# A minibinder against a BspA family protein from Helicobacter salomonis

The target was a BspA family leucine-rich repeat surface protein from Helicobacter salomonis, possibly a single domain of it: MFYNAIHFNYKISQWDVSKVKDMSHMFQFCENFNKSLDDWDVSNVENMEEMFYECGQFNQPFQNWDVSKVKSMKRMFLGCYRFNQPLGDWDIFSVEDMEEMLKDCTGFYQALDRWNFRIAQVKNGEAMFEGFTYNPMCLRIKLTEND

The starting design was a 79-residue minibinder: SPFKFIDDDEDDDEDERKPLIKRLEALLEIFESDGDEEMVEALKRAKIRNNRQARRIIRLLIENGPDAAKKYMREEGII

Computed backbone of the complex, before any changes:
Amino acid sequence: MFYNAIHFNYKISQWDVSKVKDMSHMFQFCENFNKSLDDWDVSNVENMEEMFYECGQFNQPFQNWDVSKVKSMKRMFLGCYRFNQPLGDWDIFSVEDMEEMLKDCTGFYQALDRWNFRIAQVKNGEAMFEGFTYNPMCLRIKLTEND
Amino acid sequence: SPFKFIDDDEDDDEDERKPLIKRLEALLEIFESDGDEEMVEALKRAKIRNNRQARRIIRLLIENGPDAAKKYMREEGII
Repeated sequence: MFYNAIHFNYKISQWDVSKVKDMSHMFQFCENFNKSLDDWDVSNVENMEEMFYECGQFNQPFQNWDVSKVKSMKRMFLGCYRFNQPLGDWDIFSVEDMEEMLKDCTGFYQALDRWNFRIAQVKNGEAMFEGFTYNPMCLRIKLTEND
Repeated sequence: SPFKFIDDDEDDDEDERKPLIKRLEALLEIFESDGDEEMVEALKRAKIRNNRQARRIIRLLIENGPDAAKKYMREEGII
């Protein structure tokens, strides 16, 4: 009987990350990780390099994340084969490095056209979409009622 | 950094050591903010010997929670 485990409501989604500035590599190679982190306060994070590197099962939304201080998203989702969540509303104004950010995200089909306003200021964006047969920066997902 | 690996494992990749230490430092900061005094104490006392132990502690914390990580650390003599 795991009495304490049954009554203990301590989950990763409830961790207080509000003071963390460097989340680089946090979930690197966590191939089976697929828990929601949408409640995390990441507003002070400056480095997300390889944060979800090779998280092949990960597919959770980031609807509440404030990434406005993030400077590196290098390889952030490299190898996230199932990841298919909206990212277009992220404020990427401070991002300097997006190299290979979505490389091998073979299941990703989301519009990133809103990033065109800022992407010219990214210093390193090589291979961000390597392996894609379309350009997410040109994709506009037509939203219709009841679609 | 409170994380100094005790044994010099010849097979350890030094390029991997720095990211592991950064992950452990972030986790320590998180548990300090959560007020999980037992996990904070465990991490501060940890006598991690090599990269493999560090990776295991981190993965257990993320995937199975503090109790699983502390169990591993006690079984391995890390705490």

## The site

The site lay mostly on the target's loops. It offered aromatic and aliphatic side chains, including Tyr10, Trp15, Val17, Val20, Met26, Phe27 and Phe33, interspersed with charged ones such as Asp16, Lys19 and Asp22. The binder met it chiefly with helix 1, while helix 3 reached the region around the target's Phe27, and Pro66 of helix 4 rested against the target's Tyr10.

All structures and binding changes described here were computed predictions, not measurements. Each round made one or more swaps in the parent, the best design up to that point, and was judged against it.

## Round 1: Ile30Val

Ile30, in the binder's helix 1, lay against the target's Trp15, Val17 and Val20. After the swap to valine, the binder ended up with much weaker predicted binding.

Val30 kept Trp15 but no longer packed against either target valine. Since valine is only one carbon smaller, the full reach of isoleucine was probably needed to fill this hydrophobic patch. The swap was discarded.

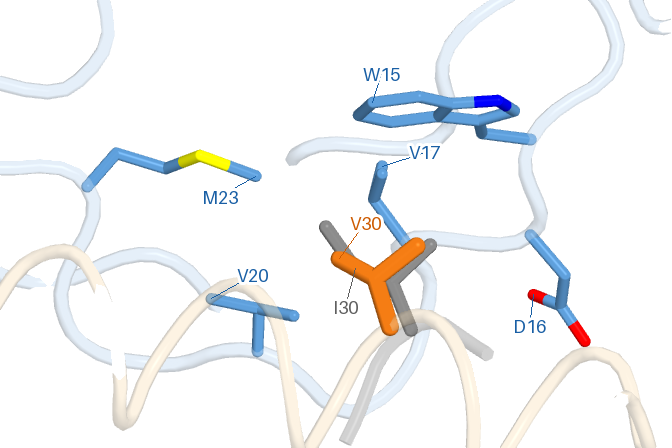
Ile30Val beside the target's Trp15, Val17 and Val20, with the old side chain in gray, the new one in orange and target residues in blue. Each close-up shows one of several predicted models, with close polar atoms joined by dashes; the text follows the consensus of the predictions, so the two can differ.

## Round 2: Arg23Glu + Leu27Pro + Arg59Lys

In helix 1, Arg23 hydrogen-bonded to the backbone of the target's His25 and Met26, and Leu27 touched the target's Trp15 and Met26. In helix 3, Arg59 bonded to the target's Phe29 backbone and formed a salt bridge with its Glu31. The triple variant's predicted engagement with the target faded sharply.

No reliable bound arrangement emerged. Proline may have disrupted helix 1, and glutamate cannot donate arginine's hydrogen bonds, but the effects could not be separated.

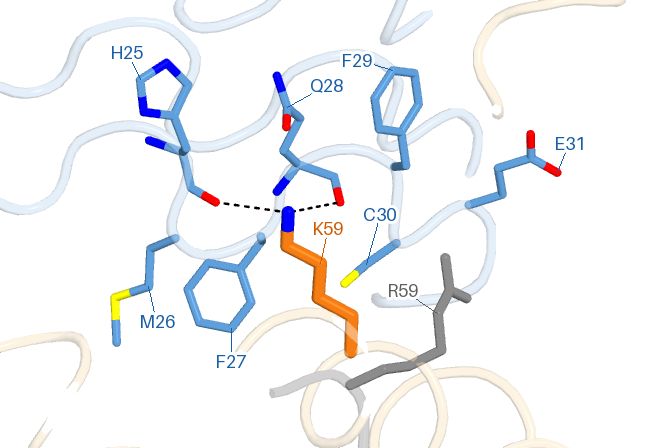
Arg59Lys near the target's Phe29, Cys30 and Glu31.

## Round 3: Arg23Glu + Arg59Tyr + Ile62Leu

These swaps replaced both backbone-binding arginines along with Ile62 of helix 3, which nestled among the target's Met26, Phe27, Cys30 and Phe33. With them, the binder was predicted to grip the target far less well.

Its placement on the target became uncertain. Lost hydrogen bonds, reduced positive charge or leucine's different branching could each have contributed.

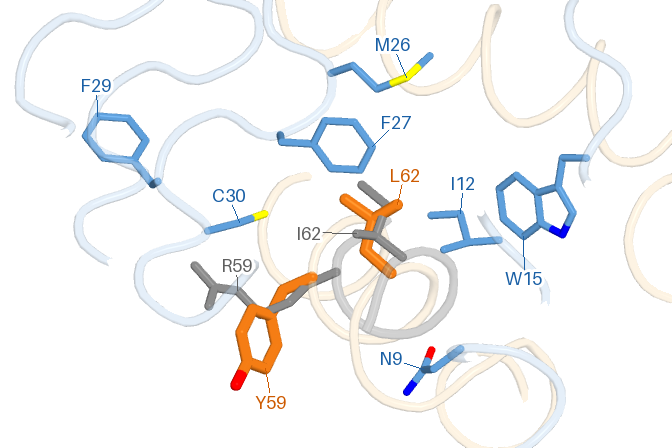
Ile62Leu and Arg59Tyr with the target's Met26, Phe27, Phe29 and Cys30.

## Round 4: Ser33Arg

The small Ser33 of helix 1 sat against the target's Asp16. Changing it to arginine seemed to hurt predicted binding badly.

Although arginine beside aspartate suggests a salt bridge, the variant yielded no trustworthy complex to inspect. The position may have suited a small side chain, or the target's nearby Lys19 may have opposed the added positive charge.

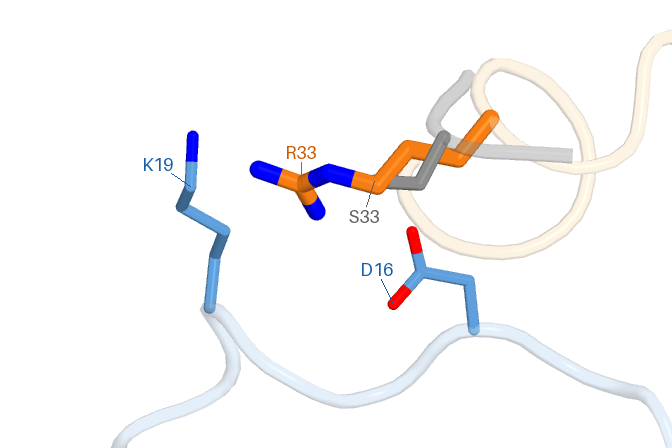
Ser33Arg beside the target's Asp16 and Lys19.

## Round 5: Arg23Thr + Ala26Leu + Ile30Val

All three positions lay in helix 1. Arg23 held the target's His25 and Met26, Ala26 grazed its Val20, Asp22 and Met26, and Ile30 covered its Trp15 patch. Introduced into the parent, the swaps produced a large loss in modelled binding.

Leu26 made fuller contact with the target's Val20 and Met26. However, Thr23 touched only Met26 and made no backbone hydrogen bonds, while Val30 again reached only Trp15. The binder's Leu27 and Glu29 also lost packing. Ile30Val had been costly alone and could have explained the result, leaving the value of Leu26 unknown.

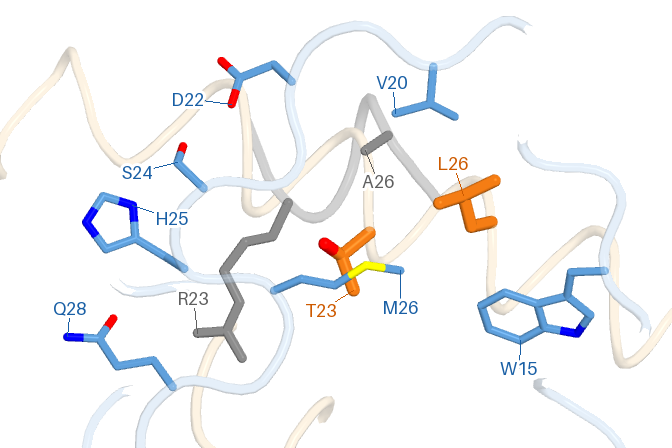
Arg23Thr and Ala26Leu facing the target's Val20, Asp22, His25 and Met26.

## Round 6: Ile62Gln

This swap isolated the binder's Ile62, in its cluster with the target's Met26, Phe27, Cys30 and Phe33. With glutamine there, the binder ended up binding far worse in the prediction.

No dependable binding geometry remained. A polar amide was probably a poor substitute among aromatic and sulfur-containing side chains, where it would shed water and find few hydrogen-bond partners.

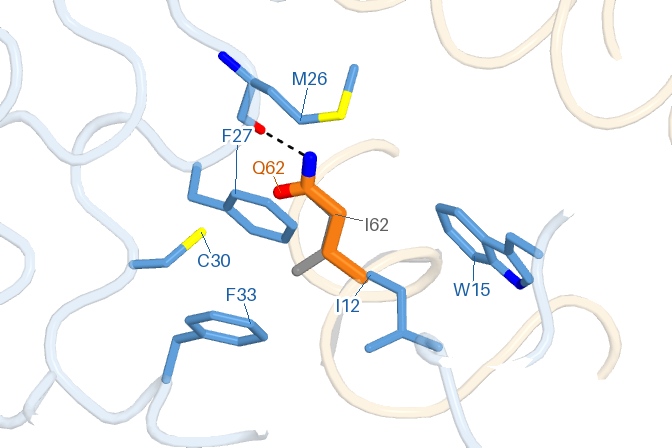
Ile62Gln among the target's Met26, Phe27, Cys30 and Phe33.

## Round 7: Glu63Ser

Glu63 of helix 3 only brushed the target's Cys30 and Lys35. The serine variant's computed engagement with the target fell steeply.

The variant could not be placed with confidence, and the parent's faint contacts did not explain why. Serine's lower helix propensity or a lost long-range attraction to Lys35 were possibilities only.

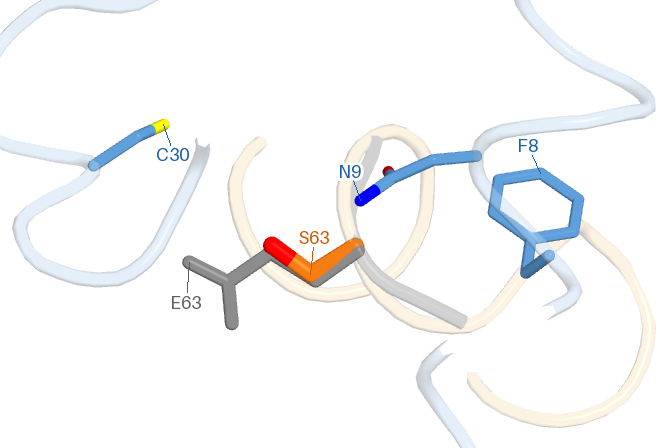
Glu63Ser near the target's Phe8, Asn9 and Cys30.

## Round 8: Lys22Gln + Glu29Asp + Ile62Val

On helix 1, Lys22 formed a salt bridge with the target's Asp22, and Glu29 leaned on its Lys19 and Val20. The binder's Ile62 occupied the cluster around the target's Phe27. With these swaps, the binder's predicted grip was much weaker.

The bound arrangement was unresolved. Each swap looked mild, but removing a charge pair while shortening two packing side chains plausibly loosened both helices' hold at once.

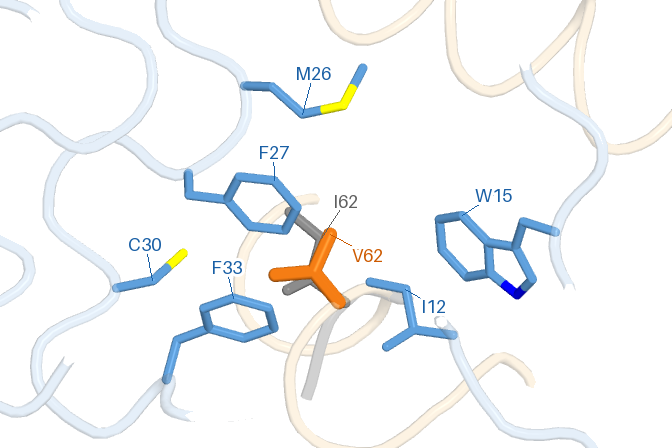
Ile62Val with the target's Met26, Phe27, Cys30 and Phe33.

## Round 9: Arg59Asn + Ile62Val + Glu63Asp

These swaps all fell in helix 3, where Arg59 engaged the target's Phe29 and Glu31, Ile62 met its Phe27 cluster, and Glu63 skimmed its Cys30 and Lys35. The change seemed to do great harm to modelled binding.

Again there was no credible complex. Every replacement was shorter and less inclined to form a helix, so reach or local stability may have suffered. Ile62Val was never tried alone and could not be singled out.

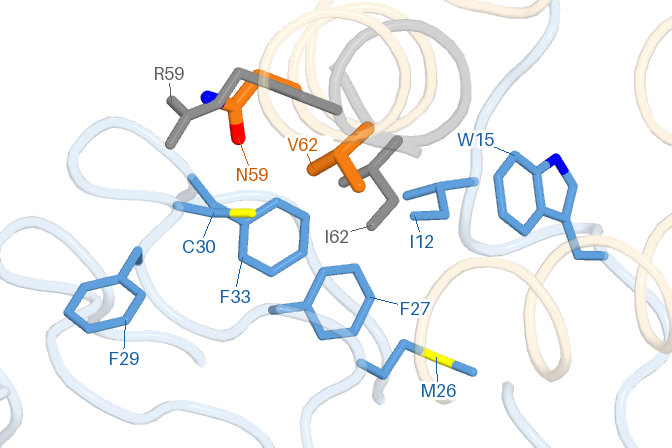
Ile62Val and Arg59Asn near the target's Met26, Phe27, Phe29 and Phe33.

## Round 10: Lys22Gln + Ser33Arg + Asp34Val

The binder's Lys22 paired with the target's Asp22, and Ser33 touched the target's Asp16. Asp34, also in helix 1, lay against the target's Tyr10 and Trp15 and hydrogen-bonded to Tyr10 and the Asp16 backbone, close to Asp16's negative charge. In the parent, this combination produced a large predicted loss of binding.

Arg33 did form a salt bridge with Asp16 and a hydrogen bond to the target's Ser18, but it also approached the like-charged Lys19. Val34 kept only its packing against Tyr10. The salt bridges from binder positions 22 and 59 disappeared, as did Glu29's packing. The new polar contacts apparently could not repay these losses, and the starting design remained the parent.

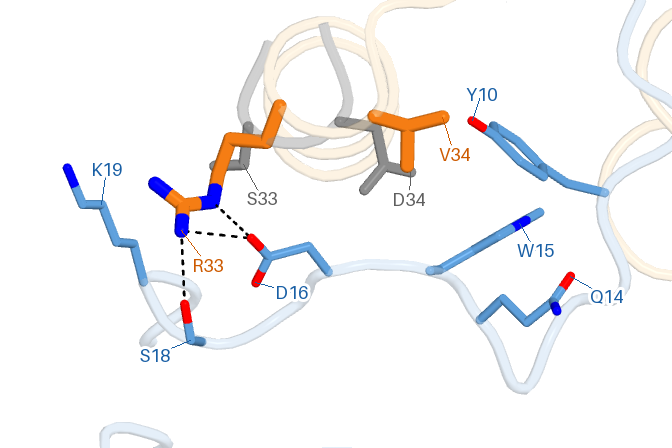
Asp34Val and Ser33Arg with the target's Tyr10, Asp16, Ser18 and Lys19.

## Round 11: Asp34Asn

Here the binder's Asp34, with its contacts to the target's Tyr10, Trp15 and Asp16, was the only residue changed. With asparagine, the binder ended up with better predicted binding.

Asn34 kept the hydrogen bond to the Asp16 backbone and packed against that residue, giving up Tyr10 and Trp15. Elsewhere, the binder's Arg23 gained a bond to the target's Gln28 backbone, while Glu29 eased off the target's Lys19 and Ser33 off its Asp16. The likely benefit was relief of charge repulsion with the backbone bond preserved. Valine had also removed the charge, but could not make that bond. This variant became the parent.

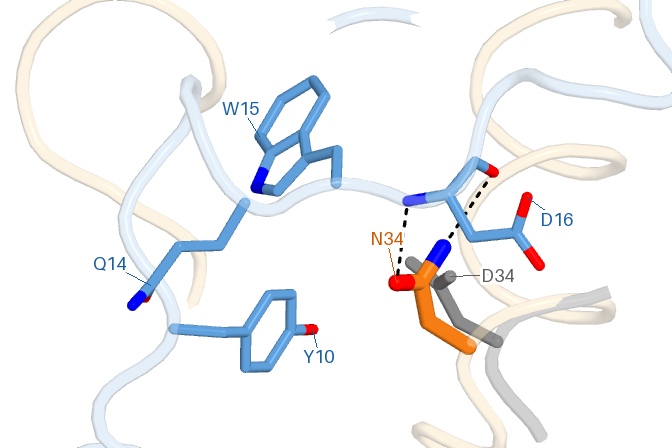
Asp34Asn beside the target's Tyr10, Trp15 and Asp16.

## Round 12: Glu29Ile + Arg45Leu + Arg56Glu

In the new parent, Glu29 only grazed the target's Lys19 and Val20. Arg45 of helix 2 and Arg56 of helix 3 had no lasting contact with the target. The triple variant's predicted engagement intensified.

Ile29 settled against Lys19 and Val20, while Leu45 and Glu56 stayed out of steady contact. The binder's Ser33 and Pro66 regained their packing against the target's Asp16 and Tyr10, respectively. Meanwhile, its Lys22 and Arg59 lost their salt bridges, and its Arg23 lost the bond to the target's Gln28.

Isoleucine plausibly suited Val20 and the hydrocarbon stem of Lys19 better than glutamate had. The other swaps could have acted through the fold or overall charge, however, so the gain belonged to the set. All three were carried forward.

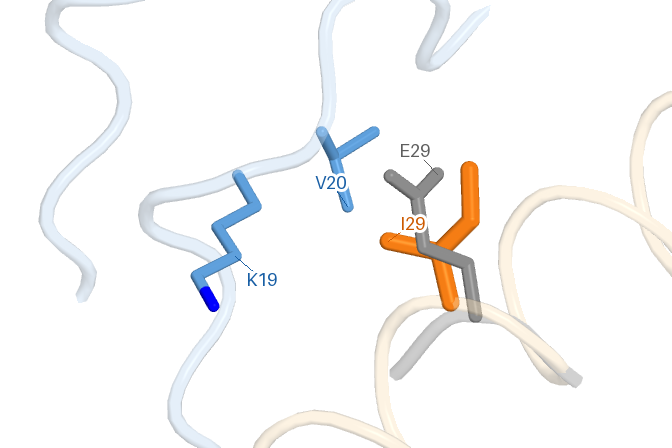
Glu29Ile against the target's Lys19 and Val20.

## Round 13: Asn64Thr

Asn64 of helix 3 made only glancing contact with the target's Tyr10. With threonine, the binder was predicted to grip about as well as before.

Thr64 touched Tyr10 just as lightly, suggesting that neither small polar residue contributed much at this edge. The parent was retained.

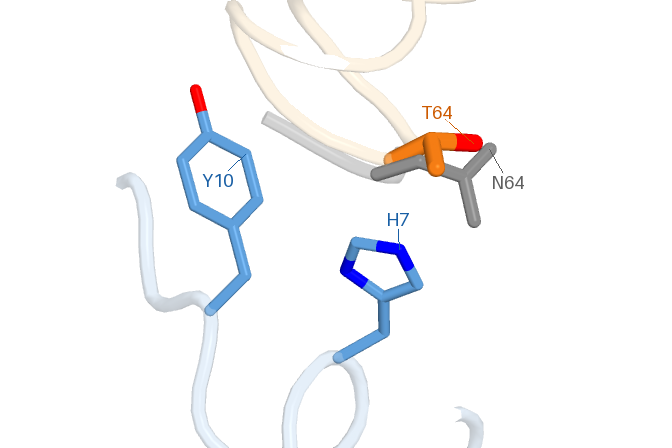
Asn64Thr near the target's His7 and Tyr10.

## Round 14: Pro19Val

Pro19 of helix 1 rested against the target's His25. The change to valine seemed to do essentially nothing to computed binding.

Val19 kept that contact, and the binder's Ile62 picked up packing with the target's Cys30. Either compact nonpolar side chain apparently served against the histidine. The swap was not kept.

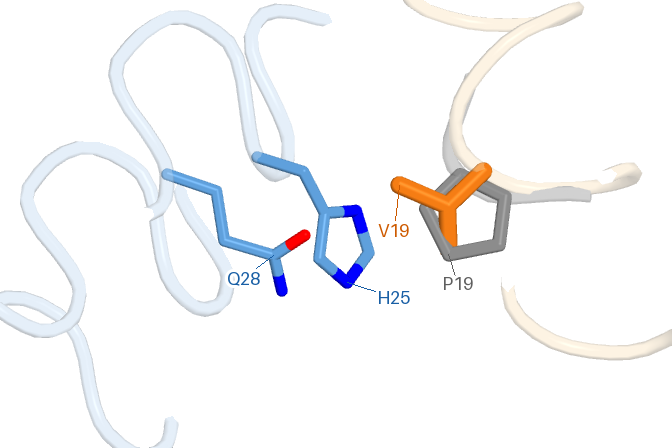
Pro19Val beside the target's His25 and Gln28.

## Round 15: Lys22Gln + Ile30Asp + Asn34Gln

By now the binder's Lys22 scarcely reached the target's Asp22 and Ser24. Ile30 still covered the target's Trp15, Val17 and Val20, and Asn34 bonded to its Asp16 backbone. Introduced into the parent, the swaps produced a severe loss in predicted binding.

No well-defined complex resulted. Placing a carboxylate on the hydrophobic patch was the most plausible cause, although the longer glutamine at position 34 might also have misplaced its amide. The parent stood.

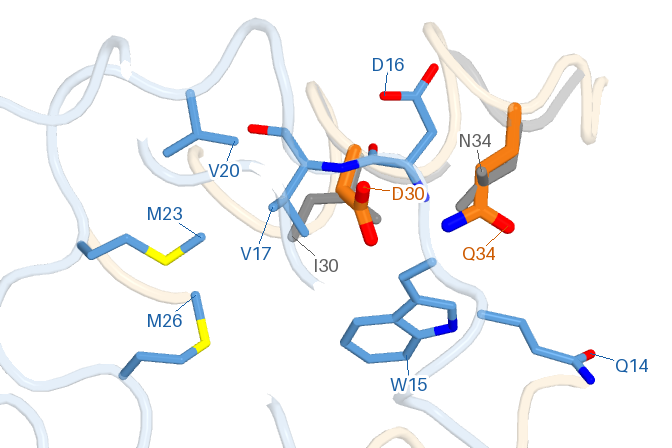
Ile30Asp and Asn34Gln, with the variant laid onto the parent's pose, near the target's Trp15, Asp16, Val17 and Val20.

## Round 16: Ile30Thr + Phe31Arg + Leu61Ile

The binder's Ile30 and Phe31 both pressed on the target's Trp15, with Ile30 also reaching Val17 and Val20. Leu61 of helix 3 lightly touched the target's Tyr10, Ile12 and Trp15. As for this combination, the binder ended up with far poorer predicted binding.

All three new residues contacted Trp15, but Thr30 missed both target valines, just as Val30 had. That gap was a likely contributor, and arginine's charge in place of an aromatic ring may have added to the cost. The swaps were discarded.

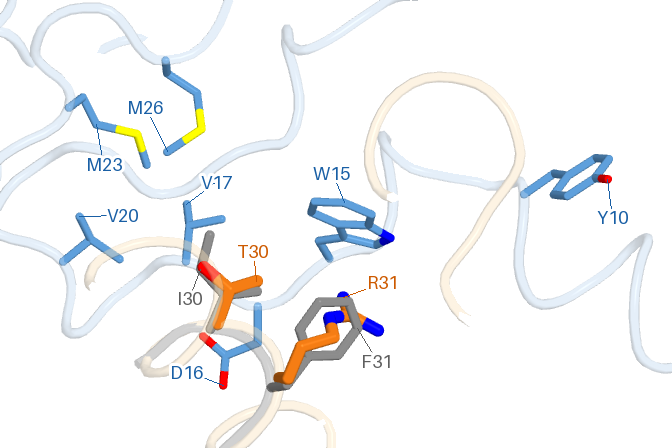
Ile30Thr and Phe31Arg with the target's Tyr10, Trp15, Val17 and Val20.

## The resulting design

The best design was the one from round 12, carrying Glu29Ile + Asp34Asn + Arg45Leu + Arg56Glu. It was predicted to bind far better than the starting design, and its interface was modelled with confidence.

Its sequence was: SPFKFIDDDEDDDEDERKPLIKRLEALLIIFESNGDEEMVEALKLAKIRNNRQAREIIRLLIENGPDAAKKYMREEGII

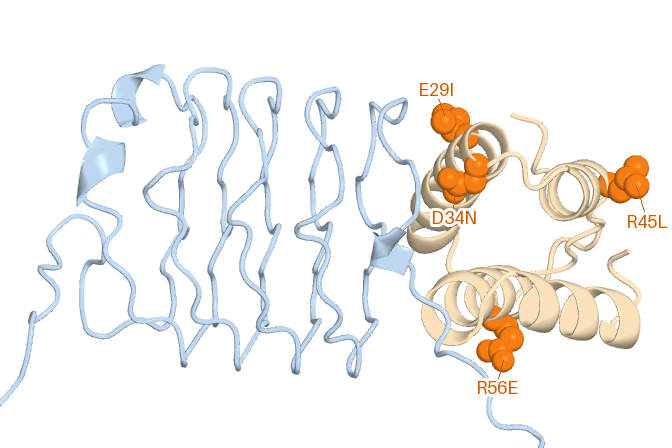
The whole final complex, with the target in pale blue, the binder in pale orange and the side chains that differ from the start as orange spheres.

## What this target wants from a binder

The predictions favored full-sized hydrophobic side chains at two anchors: binder Ile30 against the target's Trp15, Val17 and Val20, and binder Ile62 against its Phe27 and Phe33. Shortening the first or making the second polar was enough for a large predicted loss. The binder's Leu27 and Phe31 completed the packing around Trp15, and its Ile29, gained as part of a set, extended the nonpolar surface toward the target's Lys19.

Beside the target's Asp16, the predictions favored compact, neutral, polar residues: serine over arginine at binder position 33, and asparagine over aspartate at 34. The binder's Arg23 supplied hydrogen bonds to the target backbone, and every variant lacking it fared much worse, though always with other swaps present.

Binder positions 19 and 64 tolerated the modest changes tried, whereas Glu63 appeared worth keeping despite its faint contacts. Salt bridges were a poor guide, since the best design made none with the target. The predictions argued mainly against shrinking the hydrophobic anchors, making them polar, or placing charged side chains next to the target's Asp16.